Client: The target is a putative bacterial pterin-4-alpha-carbinolamine dehydratase, with this sequence: MARDTTKLTSEELYRFLGRYPLWKHEEGMLRRTYEAPNFLAGIEFVNRLAKVAEAADHHPDIDIRWRKVTLALVTHDAGGITSRDTELAAEADSLFAQVAVAS

The starting nanobody, numbered sequentially along its chain, is: QVQLQESGGGLVQPGGSLRLSCAASGSVSDIFLEGWYRQDPGKGRELVALIDTGGSTDYAGSVKGRFTISRDNAKNTVYLEMSSLKPEDTAVYYCNAFVRLSETTSERFWGQGTQVTVSS

Here is the predicted structure of the unmutated complex.
């Protein structure tokens, strides 16, 4: 049970960062700032993301500054970044693309 | 700190070939991943190809079989060999390098871009 979350290898992490170029690797976390077209679009993005995070039982740090939403992801129990982080990051990119288009 | 300079872009006819170069200078020993991206006006940058320090490569589906990424470690230069070029390959091409700053932090460096135009 304690070994259910496995840290990504360096190669896996780097491939994710190459595939998702707006994500940064900082302070041991994956971090991205989204700039929504307006405040309400940013809130809608957060609401959709929250549902996905709750269903996955894996939650980002979320910082909202007007139209800018910053997500930070890490798996504390694993002491690093795992596939749970990269999967949620990819889903967040997809959700944001839907919100940006619909507005 | 890494500086990247792209070259080799230009105008080419459909079906033609080009070779893009990306020369790296500065703290080049800390680079662990390099790649080529491209961008249409008004859109985000799309991954084209990646190469890691071990020489392992990855390609976007739309360019697989037509483009080849490679690296000359002696020159600190990454190449993108583009063949069978199509009008939809028209874009500004950007070189990118990932540098490990610490065990917990990596940083991206981008070149200024080189224009590739595929037109009859």
């Amino acid at each position: 049970m304690a070994r259910d979350t496995t840290k990504l290898t360096s190669e896996e992490l780097y491939r994710f960062l190459g595939r998702y170029p707006l994500w940064k690797h900082e302070e041991g976390m994956l971090r991205r700032t989204y700039e929504a077209p307006n405040f309400l679009a940013g809130i809608e993005f957060v609401n959709r993301l929250a549902k996905v995070a709750e269903a996955a039982d894996h939650h980002p740090d979320i910082d909202i500054r007007w139209r800018k939403v910053t997500l930070a992801l890490v798996t504390h129990d694993a002491g690093g970044i795992t596939s749970r982080d990269t999967e949620l990051a990819a889903e967040a990119d997809s959700l944001f693309a839907q919100v940006a288009v619909a507005s | 700190q890494v500086q990247l300079q792209e070259s080799g872009g230009g105008l080419v006819q459909p079906g033609g070939s080009l070779r893009l170069s990306c020369a790296a200078s500065g703290s080049v020993s800390d680079i662990f991943l390099e790649g080529w991206y491209r961008q249409d006006p008004g859109k985000g940058r799309e991954l084209v190809a990646l190469i890691d320090t071990g020489g392992s490569t990855d390609y976007a589906g739309s360019v697989k079989g037509r483009f080849t990424i490679s690296r000359d470690n002696a020159k600190n230069t990454v190449y993108l060999e583009m063949s069978s070029l199509k009008p939809e390959d028209t874009a500004v091409y950007y070189c990118n390098a990932f540098v490990r700053l610490s065990e917990t932090t990596s940083e991206r460096f981008w070149g200024q871009g080189t224009q590739v135009t595929v037109s009859s």

Consultant: All the structures and changes in binding here are computed, and none has been confirmed by measurement.

Client: The first trial is F32V, in the binder's CDR1. What happens?

Consultant: The variant is predicted to bind more tightly and becomes the best design so far. Valine packs against the target's Y14, as phenylalanine did, and the binder's F98 now reaches that tyrosine too. The smaller side chain may let its neighbours settle around the ring.

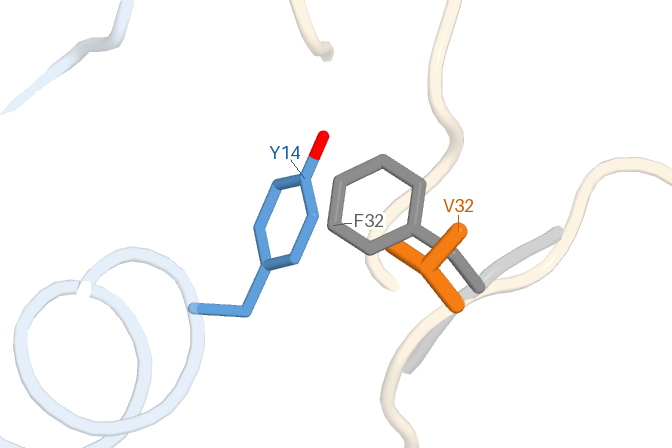
The F32V swap beside target Y14, with the old side chain in gray, the new one in orange and the target in blue. Each close-up shows one of several predicted models, with close polar atoms joined by dashes; some don't hold up in repeat predictions, and the text doesn't count them.

Client: What about L33F, next door?

Consultant: Predicted binding is about the same, so leucine stays. Phenylalanine keeps the contact with target Y14 and extends to L17 and G18, but the binder's D52 loses its salt bridge to target R15. The gain and loss may cancel.

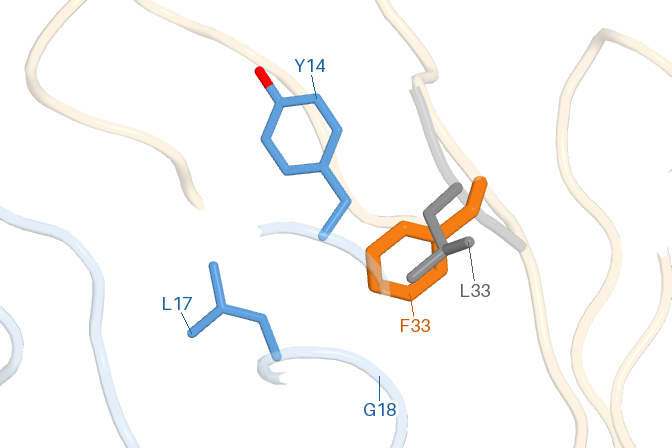
The L33F swap with target Y14, L17 and G18.

Client: And R108Y, in CDR3?

Consultant: That is a poorer predicted binder, and it is dropped. Arginine hydrogen-bonds to the target backbone at L17, Y20, P21 and W23, where a helix gives way to a loop. Tyrosine still packs on L17 and P21 but bonds only to L17 and W23. A rigid ring may fit this turn less well than a flexible polar chain.

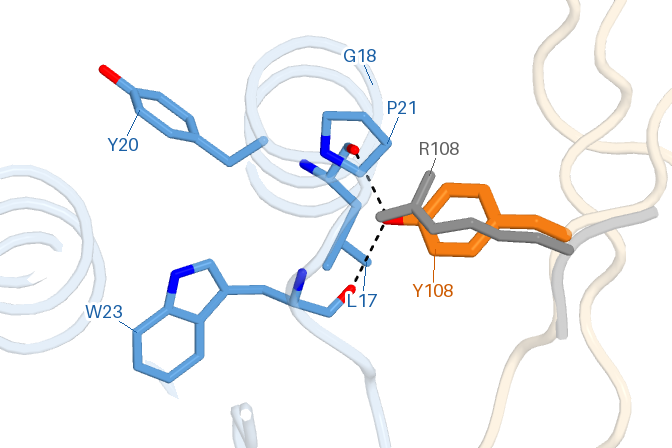
The R108Y swap with target L17, G18, Y20, P21 and W23.

Client: How do D58E in CDR2 and T104Y and T105S in CDR3 do together?

Consultant: This design is predicted to bind more tightly, and all three swaps carry forward. In the preceding model, D58 touches target R15 but forms a salt bridge only with R19. The longer glutamate pairs with both arginines and packs against them.

Y104 keeps threonine's backbone hydrogen bonds to target H25, E27 and G28, though it stops packing on E27. S105 gives up a bond to the E27 backbone, while the binder's S106 gains one to H25. Better charge pairing is a plausible explanation, but no swap is tested alone.

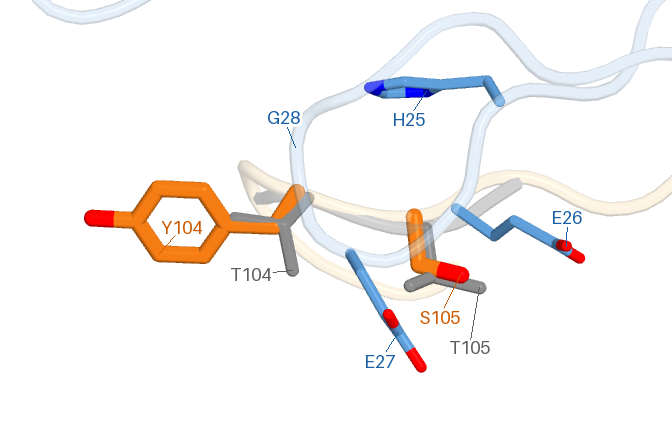
The T104Y and T105S swaps with target H25, E26, E27 and G28.

Client: What does D52K do in CDR2?

Consultant: It is predicted to bind much more weakly, so aspartate stays. D52 forms a salt bridge with target R15, despite lying near the negatively charged E11. Lysine packs against E11 but puts a positive charge beside R15. Complementing the arginine appears to matter more, and a new hydrogen bond from binder S106 to target Y14 does not make up the loss.

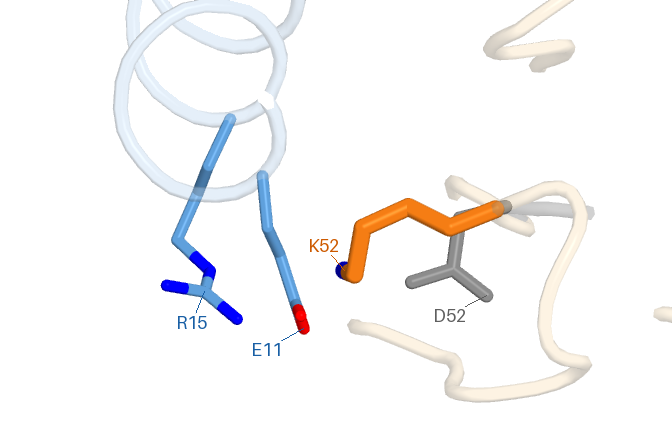
The D52K swap with target E11 and R15.

Client: Suppose L33F is tried on the present design?

Consultant: This time the result is a poorer predicted binder, and leucine again remains. The ring touches target Y14 and G18, without reaching L17. The binder's R108 gains contacts, but its E58 stops packing against target R15. In both trials phenylalanine disturbs a contact with R15, which suggests that extra bulk here unsettles the neighbouring charged patch.

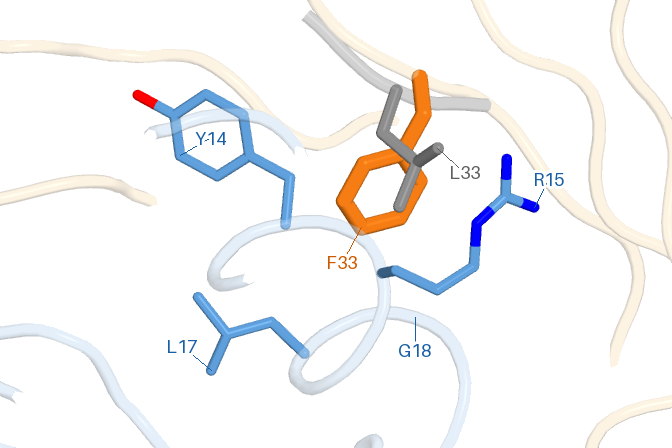
The L33F swap with target Y14, R15, L17 and G18.

Client: How does V32Y fare?

Consultant: With tyrosine, the nanobody is predicted to bind more weakly, so valine is kept. Both residues pack on target Y14, but the binder's S106 loses a backbone hydrogen bond to H25. Valine has now outdone both phenylalanine and tyrosine, so this position seems to prefer a compact side chain.

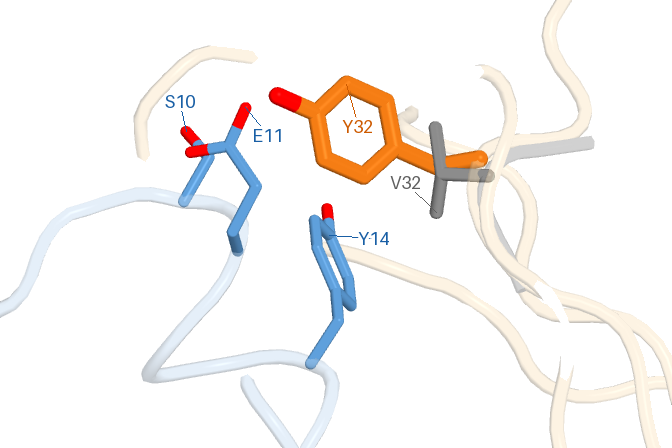
The V32Y swap with target S10, E11 and Y14.

Client: What comes of combining L50W and E58T in CDR2 with R100V in CDR3?

Consultant: They make a far poorer predicted binder, and none is retained. Tryptophan keeps leucine's contact with target G18 and adds R15. However, threonine only grazes R15, giving up the salt bridges to R15 and R19, and valine loses arginine's packing on Y14. The binder's L47 also comes away from R19. Lost charge pairing is a likely contributor, though the effects cannot be separated.

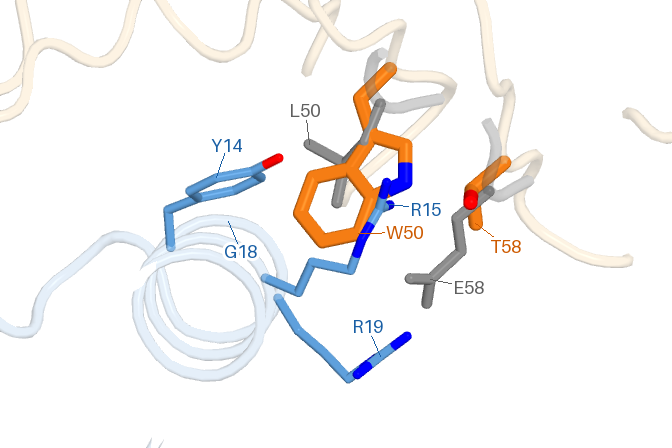
The L50W and E58T swaps with target Y14, R15, G18 and R19.

Client: And F98I, near the start of CDR3?

Consultant: Isoleucine gives a better predicted binder, now the best design so far. Phenylalanine touches target Y14 and L17, whereas isoleucine touches only L17. Meanwhile, the binder's R108 gains packing on L17 and a hydrogen bond to the Y20 backbone. The smaller hydrophobic residue may allow a closer fit around it.

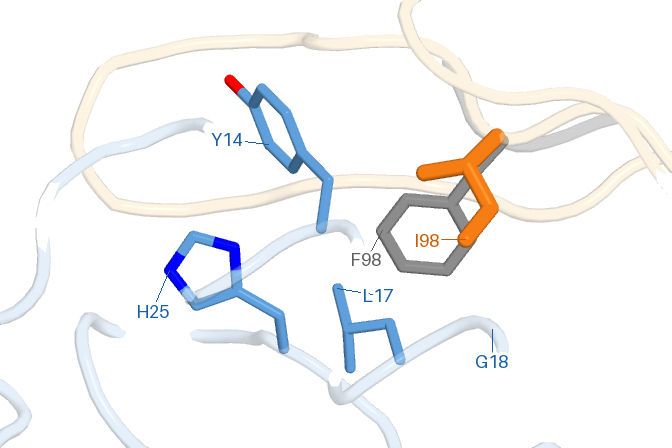
The F98I swap with target Y14, L17, G18 and H25.

Client: What happens with L50R, R100K and S106G together?

Consultant: The combination is predicted to bind far more weakly and is set aside. R50 trades leucine's packing on target G18 for a place against the like-charged R15, and binder residues D52 and E58 both lose their salt bridges to R15. K100 hardly reaches Y14. G106 keeps the backbone pairing with target H25 but loses serine's other contacts there. Charge repulsion would fit the D52K result, although any of these swaps could contribute.

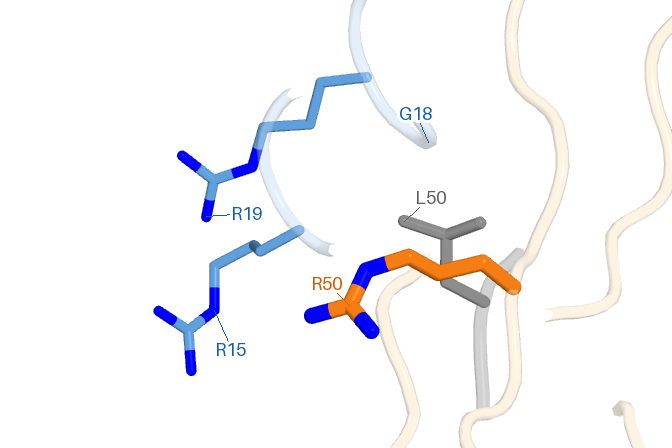
The L50R swap with target R15, G18 and R19.

Client: What about I98A?

Consultant: Alanine makes a poorer predicted binder, so isoleucine stays. The packing on target L17 disappears, binder R100 loses Y14, and binder R108 loses its bond to the Y20 backbone. Position 98 seems to need enough hydrophobic bulk to reach L17, with isoleucine fitting better than either alanine or phenylalanine.

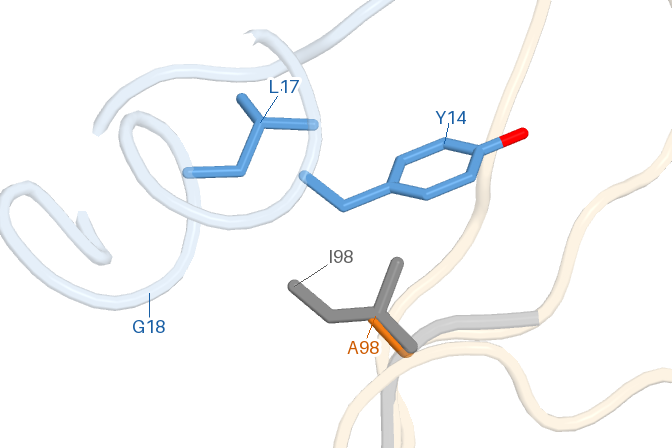
The I98A swap with target Y14, L17 and G18.

Client: How does R108Q compare?

Consultant: Predicted binding is essentially unchanged, and arginine is retained. Glutamine keeps only the hydrogen bond to the target's L17 backbone and the packing on P21. Arginine's wider network therefore looks dispensable, and lost bonds alone do not explain the earlier tyrosine result. The ring's shape is the likelier problem there.

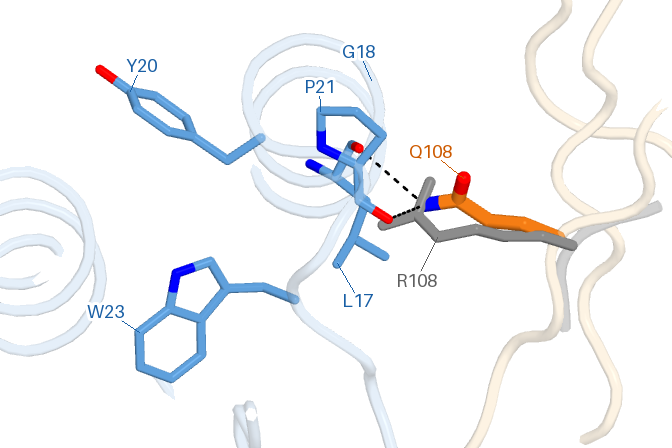
The R108Q swap with target L17, G18, Y20, P21 and W23.

Client: And E103L, in CDR3?

Consultant: It makes no appreciable difference to predicted binding, so glutamate stays. The salt bridge to target K7 goes, leucine merely brushes H25, and binder R100 comes off Y14. K7 lies in a loop, where a charge pair may be too exposed to water to add much.

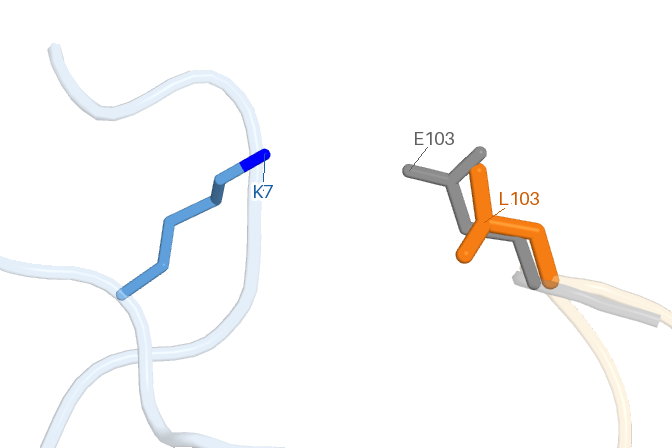
The E103L swap with target K7.

Client: What do E58Q, I98W and Y104R do as a set?

Consultant: The result is a much poorer predicted binder and is not carried forward. No reliable bound arrangement emerges, so the new contacts are unknown. The swaps remove the charge that pairs with target R15 and R19, put a large ring where isoleucine meets L17, and replace the tyrosine lying against G28. Which matters most is unresolved.

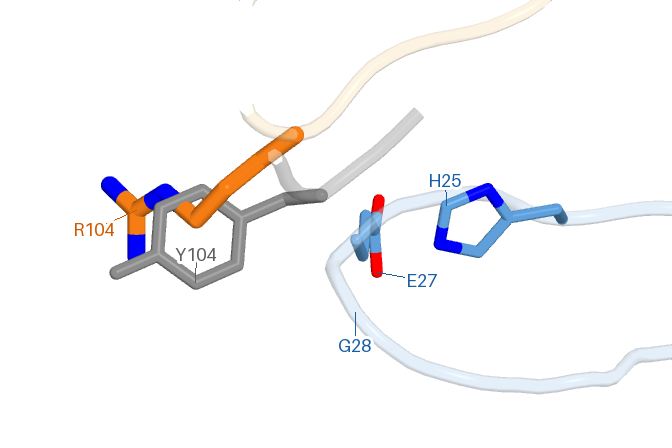
The Y104R swap, laid onto the earlier design's pose, with target H25, E27 and G28.

Client: How about L50P, I98P and S105A?

Consultant: This variant is predicted to bind much more weakly, and the best design so far stands. Again its placement is too uncertain to read contacts. Beforehand, L50 packs on target G18, I98 on L17, and S105 hydrogen-bonds to the H25 backbone. Proline lacks a backbone NH and could distort the nanobody's strands, but that is only an inference.

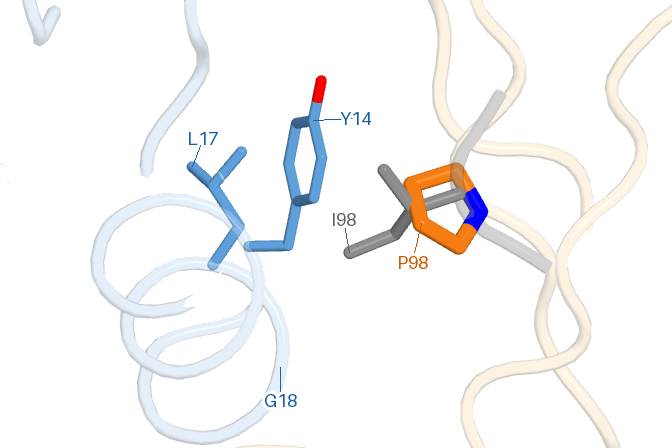
The I98P swap, laid onto the earlier design's pose, with target Y14, L17 and G18.

Client: What of D30G in CDR1, with L101V and S106T in CDR3?

Consultant: Predicted binding stays about level, and the swaps are not adopted. Binder positions 30 and 101 make no lasting contact before or after. T106 keeps the backbone pairing with target H25 and adds packing on Y14 and L17, but loses serine's other hydrogen bonds to H25, while binder R100 leaves Y14. These changes may offset each other.

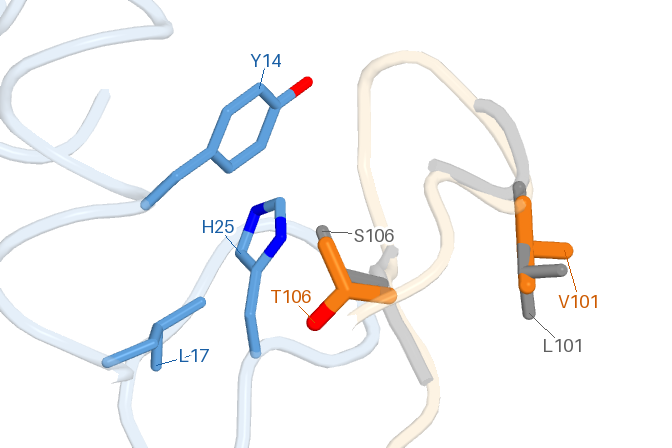
The S106T and L101V swaps with target Y14, L17 and H25.

Client: Which design is best overall?

Consultant: The one carrying F32V, D58E, F98I, T104Y and T105S. It is predicted to bind far more tightly than the starting nanobody, with a confidently modelled interface. Its sequence is: QVQLQESGGGLVQPGGSLRLSCAASGSVSDIVLEGWYRQDPGKGRELVALIDTGGSTEYAGSVKGRFTISRDNAKNTVYLEMSSLKPEDTAVYYCNAIVRLSEYSSERFWGQGTQVTVSS

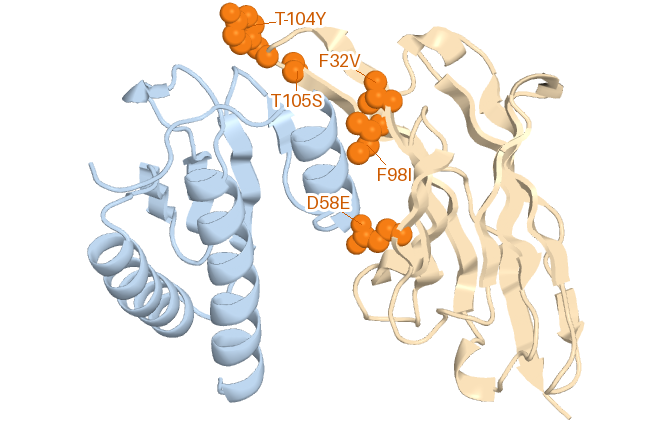
The final complex, with the target in pale blue, the binder in pale orange and the side chains that differ from the start as orange spheres.

Client: So what does this target want from a binder?

Consultant: The predictions favor acidic residues facing its R15 and R19: aspartate at binder position 52 and glutamate at 58. Along the same helix, they favor moderate hydrophobic side chains, with V32 and L33 against target Y14, I98 against L17, and L50 over G18.

The modelled interface also rests on binder residues 104 to 106 hydrogen-bonding with target H25, E27 and G28, largely through the backbone, and on framework Y37 and W110 packing against target P21. Binder position 108 accepts a flexible polar residue, arginine or glutamine, and the salt bridge to target K7 appears optional.

The predictions argue against positive charge near target R15, aromatic rings at binder positions 32, 33, 98 and 108, and shrinking 98 to alanine. Prolines at 50 and 98 are also suspect, though they are tested only in combination.